Substitutions in a nanobody against a Marinobacter DUF2384 protein

The target is a DUF2384 domain-containing protein from Marinobacter: MSNEKPEHSDPGAIQGHIALKGFFGICSEWDCSEEEIRLLLGGVSKRTLDDYLKLPHLMLSPEMLERISYILGIYKSLRAMYPNDERASRRMRLSTSEPPFSGLSAIEFMTSGSIQHLKQTRRYFESKKVSA

The starting nanobody is: QVQLQESGGGLVQAGGSLRLSCTASGRSDLLAHTGWFRQAPGKDREFVAAINLFRGTTDNAGSVKGRFTISRDNAKNTVYLQMNSLKPEDTAVYYCAAIYLRRSYRAEDYDYWGQGTQVTVSS

The two are predicted to dock like this:
């Protein structure tokens, strides 16, 4: 993975910063630990996480943008389903018997697997916001 | 690349109140927590209070619980510490500090620090 620092006005670096701001805000609302955050990003090192937090305008890989997109989508569905952030955050940690979680919480499921676990979680909550 | 500027310290009589402010500048929009530590003469820095800048949730040290309230104004990038019912033992230099992601009660975990502001509570 390249840590090359593009020009400040580079559209890809601006997109990366906006994506990271949204992602870290959601992680704070879900009370994610540092380990959980790194796992959601695909198992990045502590150094890489520190770079994302501290360096401006980093270019993110297409896979990283896709991961963040799934997290943003999950958050959007939760905001449609629950009256406040505390209820939504608690739901993400609730052990859920239904597939794909099969007894895990959404956070546990998303941190235990590949990007496909993020995609499946997004699909699950998207389906729940439209059904009773 | 983040600067923290404190204000509001001073001399106050026991039982009185002060409000400290901490304004962040630079690339501060990814900071998750801002907090206050204090250091009395001859002692280590101790945790006072912290606020999660995204959720608004707060933590207070037991010694100040019920007397100090931390709050935020995200539009001004400012965090406040309202200190009521002040006691002589609250006399210290108060430091604003900020950290990414995790709250911590340990001073060594904080990435950015203000210069400190003196609070003196007279009997």
């Amino acid at each position: 993975m390249s840590n090359e620092k593009p020009e400040h006005s580079d559209p890809g670096a601006i997109q990366g910063h906006i994506a990271l701001k949204g992602f870290f805000g959601i992680c704070s609302e879900w009370d994610c630990s540092e380990e959980e955050i790194r796992l959601l990003l695909g198992g990045v090192s502590k150094r890489t996480l520190d770079d994302y937090l501290k360096l401006p305008h980093l270019m993110l890989s297409p896979e990283m943008l896709e991961r963040i997109s799934y997290i943003l989508g999950i958050y959007k569905s939760l905001r449609a389903m629950y009256p406040n952030d505390e209820r939504a955050s608690r739901r993400m940690r609730l052990s859920t018997s239904e597939p794909p979680f099969s007894g895990l919480s959404a956070i546990e499921f998303m941190t235990s697997g590949s990007i496909q676990h993020l995609k499946q979680t997004r699909r699950y909550f998207e389906s729940k916001k439209v059904s009773a | 690349q983040v600067q923290l500027q404190e204000s509001g310290g001073g001399l106050v009589q026991a039982g009185g109140s002060l409000r400290l402010s901490c304004t962040a500048s630079g690339r501060s929009d990814l900071l998750a927590h801002t907090g206050w530590f204090r250091q009395a003469p001859g002692k280590d820095r101790e945790f006072v209070a912290a606020i999660n800048l995204f959720r608004g949730t707060t933590d207070n040290a037991g010694s100040v619980k019920g007397r100090f309230t931390i709050s935020r104004d995200n539009a001004k990038n400012t965090v406040y510490l309202q200190m009521n019912s002040l006691k002589p033992e609250d006399t210290a230099v108060y430091y604003c500090a900020a950290i990414y992601l995790r709250r911590s009660y340990r001073a060594e975990d904080y990435d950015y620090w203000g210069q400190g502001t003196q609070v003196t509570v007279s009997s």

The site is mostly helical, with a hydrophobic patch (target F24, I37, L49 and L53) beside a polar, acidic stretch (target S28, E29, D31 and E34). Binder L30, Y100 and L101 rest on the patch, while binder N52, F54 and R55 gather around target S28. Numbering is sequential along each chain and follows no antibody scheme.

All structures and outcomes here are computed rather than measured, so real binding may differ. Each step alters the parent sequence, meaning the best nanobody so far.

Problem 1. What does F54T in CDR2 do to the starting design?

Solution. It underperforms by a wide margin in silico. F54 lies against target G25 and S28, whereas the variant cannot be placed reliably. Glycine leaves a helix surface open to a flat ring, and threonine is probably too small to cover it.

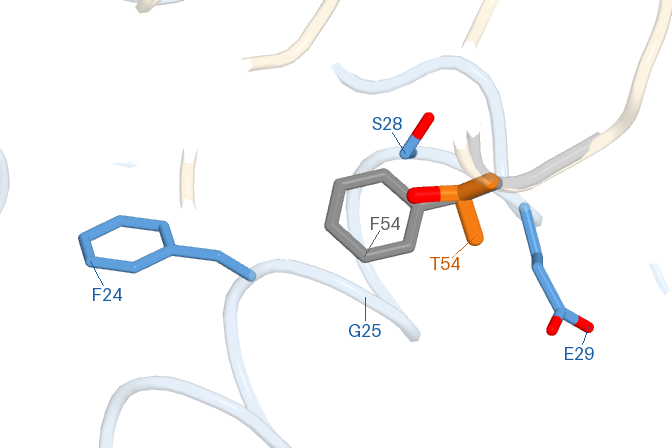
F54T laid onto the parent's pose, with the old side chain gray, the new one orange, and target F24, G25, S28 and E29 blue. Each close-up shows one of several predicted models, with close polar atoms joined by dashes; the description keeps to bonds found in a majority of the models.

Problem 2. How does Y100F, which removes a hydroxyl from CDR3, fare?

Solution. The variant falls far below the parent in silico. Y100 rests on target L53 and K54, but with phenylalanine the binding mode becomes uncertain. The polar hydroxyl seems to matter, although no hydrogen bond to the target explains why.

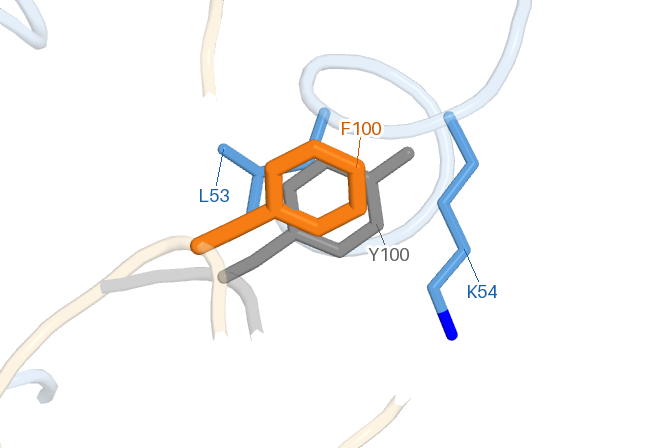
Y100F beside target L53 and K54.

Problem 3. What follows from R103Y in CDR3?

Solution. The design underperforms badly in silico. R103 only grazes target D31, yet the tyrosine variant has no dependable pose. So slight a contact does not explain so large a loss.

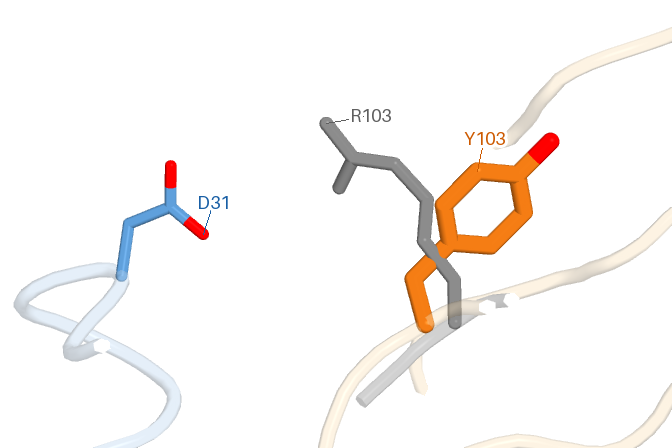
R103Y laid onto the parent's pose, near target D31.

Problem 4. How does the larger ring of Y100W compare?

Solution. Tryptophan underperforms in silico, though less severely than phenylalanine. Tyrosine's packing against target L53 and K54 again gives way to an uncertain pose, suggesting that an aromatic ring alone is not enough.

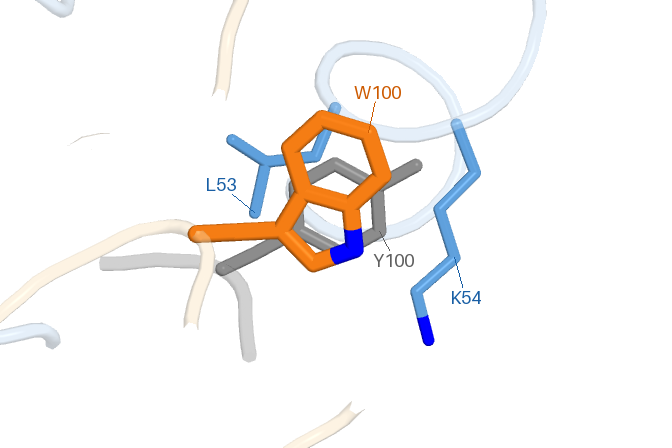
Y100W beside target L53 and K54.

Problem 5. What happens when N52K puts a positive charge in CDR2?

Solution. It outperforms the parent in silico and is carried forward. N52 hydrogen-bonds to target S28. Lysine bonds to that residue's backbone, lies along target S28 and E29, and forms a salt bridge with target D31, so its length and charge appear to suit this acidic stretch. Other contacts shift too: binder F54 leaves target S28 and picks up I26 and Y75, binder R55 nears the like-charged target R79, and binder D111 loses its salt bridge to target K54.

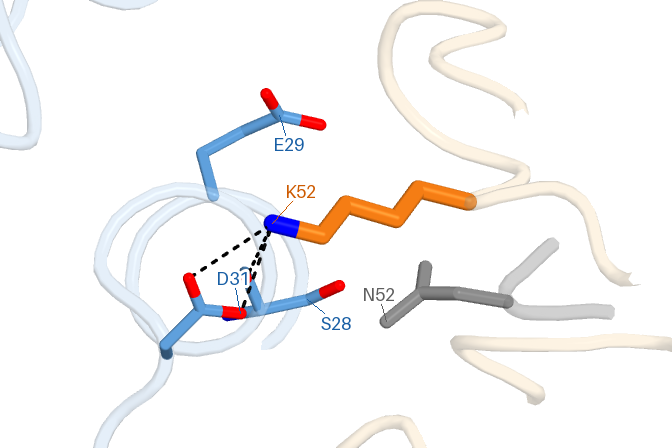
N52K with target S28, E29 and D31.

Problem 6. Does the conservative substitution R102K in CDR3 matter?

Solution. It ties with the parent in silico and is not kept. Arginine touches target S33, while lysine finds no lasting partner. Binder R27 gains a hydrogen bond to the backbone of target L53 and binder L101 meets target I37, which may compensate.

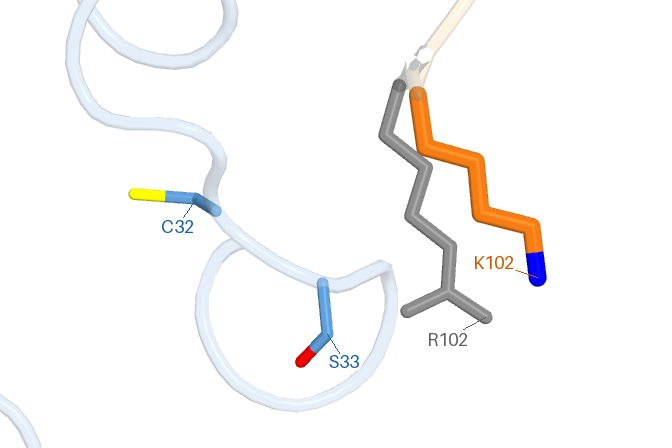
R102K near target C32 and S33.

Problem 7. What about the shorter, neutral R102N?

Solution. The computed result is about the same, so R102 stays. Asparagine trades the contact with target S33 for hydrogen bonds to target D31 and the S28 backbone. New hydrogen bonds need not help, perhaps because they replace bonds to water.

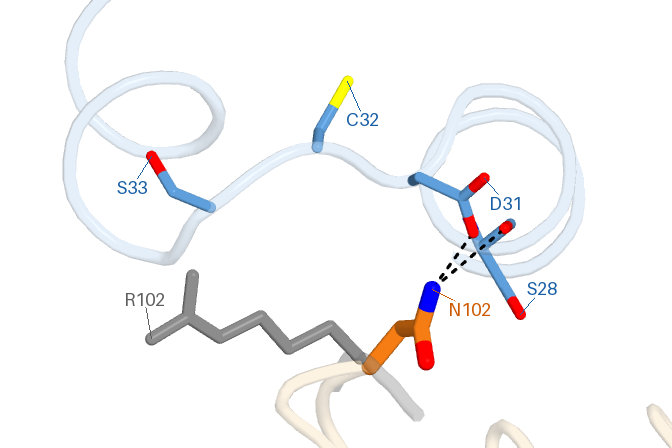
R102N with target S28, D31, C32 and S33.

Problem 8. How does the design respond to L101I in CDR3?

Solution. It holds level in silico, and leucine remains. L101 contacts target F24, E34 and L53, while isoleucine contacts target I37, L49 and L53. Either isomer seems to cover enough of the hydrophobic patch.

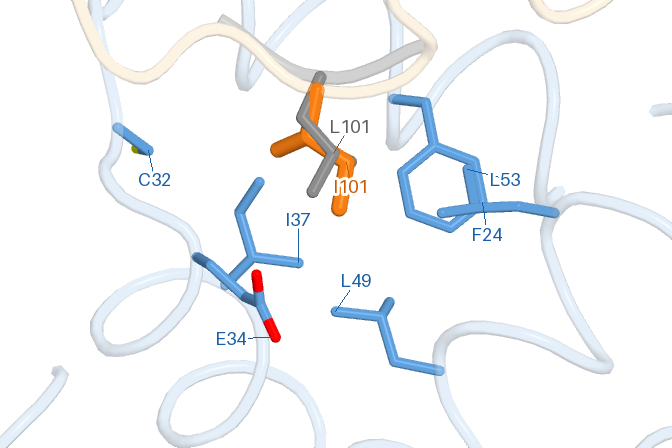
L101I among target F24, E34, I37, L49 and L53.

Problem 9. What does the polar L101Q do at the same position?

Solution. Glutamine underperforms in silico. It reaches target I37 and L53 but gives up F24 and E34. Isoleucine gives up those contacts without penalty, so the likelier cost is placing an amide on a greasy surface.

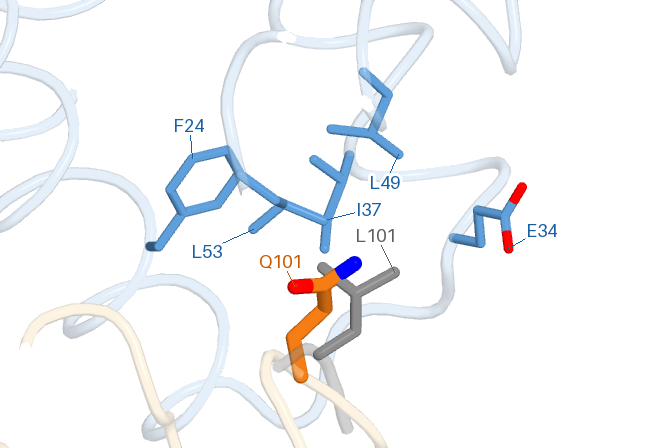
L101Q among target F24, E34, I37, L49 and L53.

Problem 10. What is the effect of H33Y in CDR1?

Solution. The variant outperforms in silico and becomes the parent sequence. Histidine touches and hydrogen-bonds to target S28, whereas tyrosine has no stable target contact. Binder L101 gains packing against target I37, so the benefit may be indirect, but the contacts do not settle the cause.

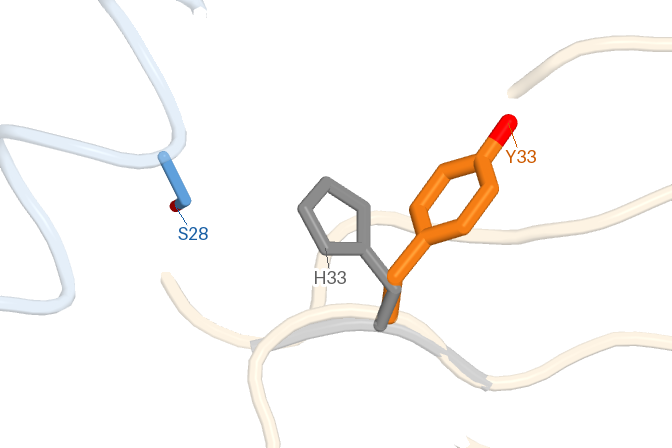
H33Y near target S28.

Problem 11. How does an aromatic ring fare in L101Y?

Solution. It matches the parent in silico and is not adopted. Tyrosine keeps leucine's contacts with target E34, I37 and L53 and exchanges F24 for L49. This fits a position that needs hydrophobic bulk but accepts several shapes.

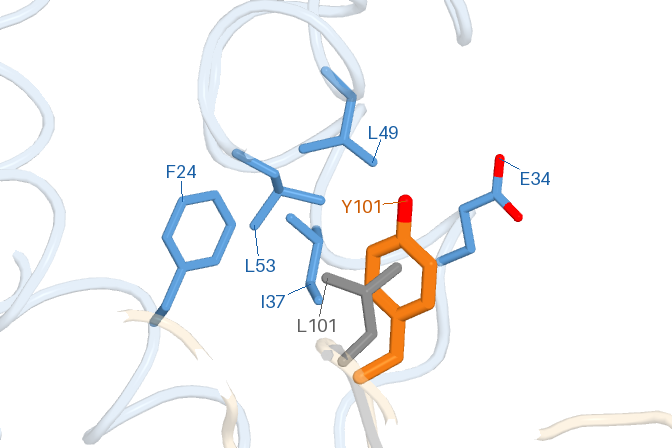
L101Y among target F24, E34, I37, L49 and L53.

Problem 12. What happens when Y100Q replaces a ring with an amide?

Solution. Little changes in silico, and Y100 stays. Glutamine loses the contact with target K54 but still lies against target L53 and hydrogen-bonds to its backbone. A polar group may matter more here than a ring, although phenylalanine and tryptophan were tested on an earlier parent.

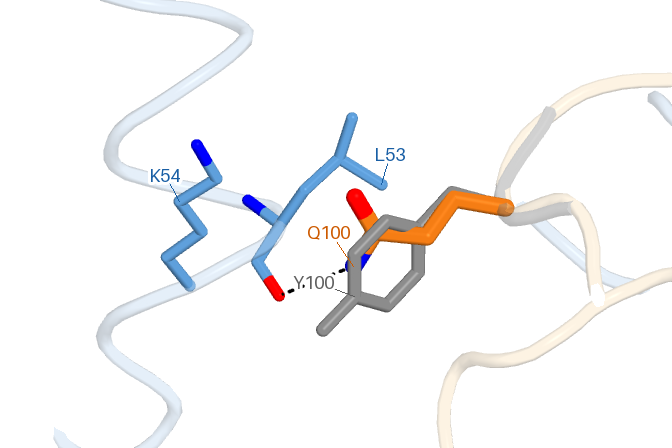
Y100Q beside target L53 and K54.

Problem 13. What comes of lengthening a CDR1 side chain with A32Q?

Solution. This substitution outperforms the parent in silico and is retained. Alanine hardly reaches target S28, whereas glutamine settles against both F24 and S28 of the target. Filling that space plausibly outweighs the loss of a hydrogen bond from binder R27 to the backbone of target K54.

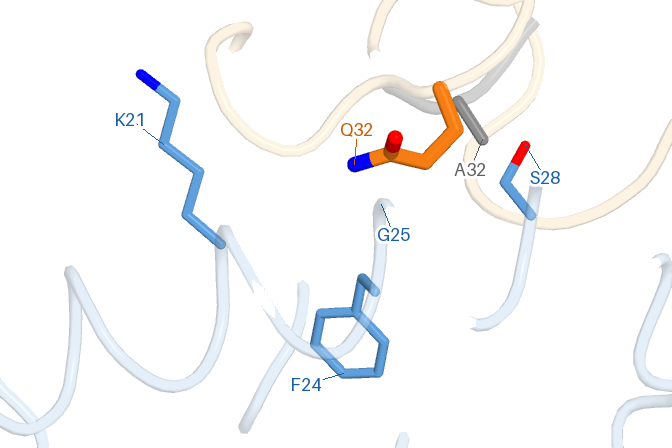
A32Q with target K21, F24, G25 and S28.

Problem 14. How does R103L in CDR3 compare with the parent?

Solution. The two perform alike in silico, so arginine stays. In this parent R103 forms a salt bridge with target D31. Leucine makes no persistent contact, while binder Y33 comes to rest on target S28. The bridge appears dispensable, perhaps because binder K52 also pairs with target D31.

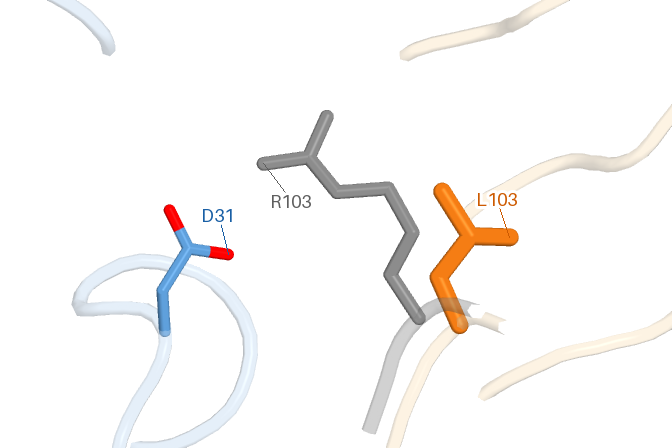
R103L near target D31.

Problem 15. What does shortening the CDR1 amide with Q32N do?

Solution. The design is on a par with the parent in silico, and Q32 remains. Asparagine keeps contact with target S28 but no longer reaches target F24. The advantage over alanine may therefore come mainly from packing against S28.

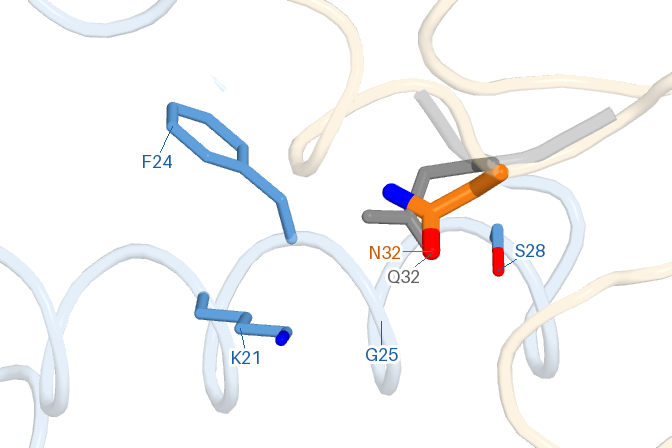
Q32N with target K21, F24, G25 and S28.

Problem 16. What results from trimming a CDR3 side chain with I99A?

Solution. Alanine outperforms isoleucine in silico and enters the parent sequence. Neither residue holds a contact with the target. Binder Y33 and K52 gain packing against target S28, while binder L30 loses target F24. The smaller side chain may let the loops settle differently, though the contacts offer no direct explanation.

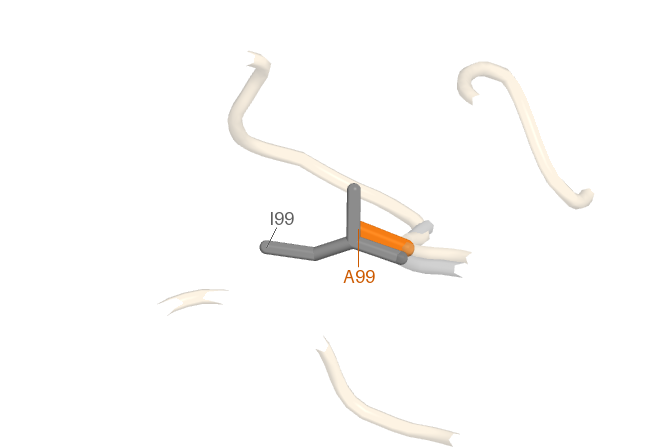
I99A, with no target residue close enough to be drawn.

Problem 17. How does the hydrophobic K52I in CDR2 fare?

Solution. It underperforms in silico, so lysine stays. Isoleucine merely brushes target S28 and E29, losing the backbone hydrogen bond to S28 and the salt bridge to target D31. Binder L30 regains target F24, but this acidic stretch appears to favor a long, positive side chain.

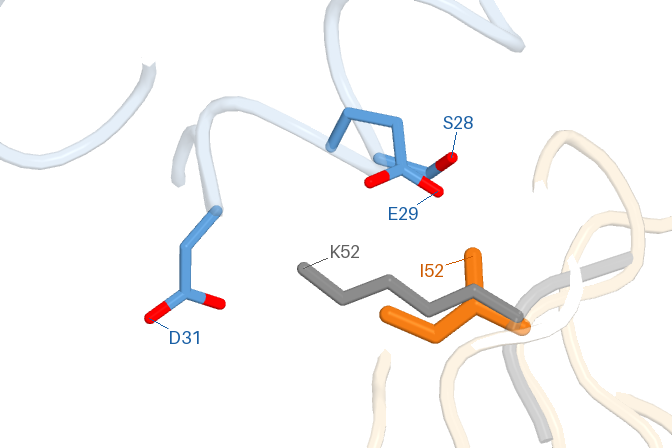
K52I with target S28, E29 and D31.

The best design carries A32Q, H33Y, N52K and I99A, has a confidently predicted interface, and far outperforms the start in silico: QVQLQESGGGLVQAGGSLRLSCTASGRSDLLQYTGWFRQAPGKDREFVAAIKLFRGTTDNAGSVKGRFTISRDNAKNTVYLQMNSLKPEDTAVYYCAAAYLRRSYRAEDYDYWGQGTQVTVSS

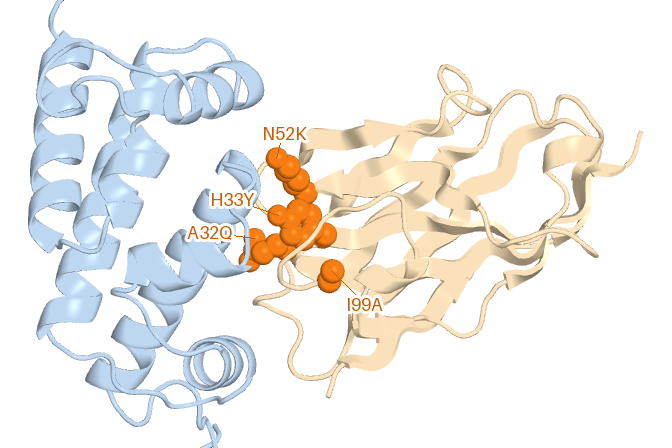
The final complex, with the target pale blue, the binder pale orange and the side chains that differ from the start as orange spheres.

The predictions favor a binder that surrounds target S28 while covering the neighboring hydrophobic patch. On the polar side, they favor lysine at binder position 52 to reach target D31, an amide at 32 and tyrosine at 33 against target S28, and phenylalanine at 54 over target G25. At the patch, they favor a hydrophobic side chain at binder position 101 and tyrosine or glutamine at 100, along with a small residue at 99, just outside the interface.

Binder position 102 accepts lysine or asparagine and 103 accepts leucine, without gain. The choices to avoid, each predicted on the parent where it was tried, are threonine at 54, isoleucine at 52, phenylalanine or tryptophan at 100, glutamine at 101 and tyrosine at 103.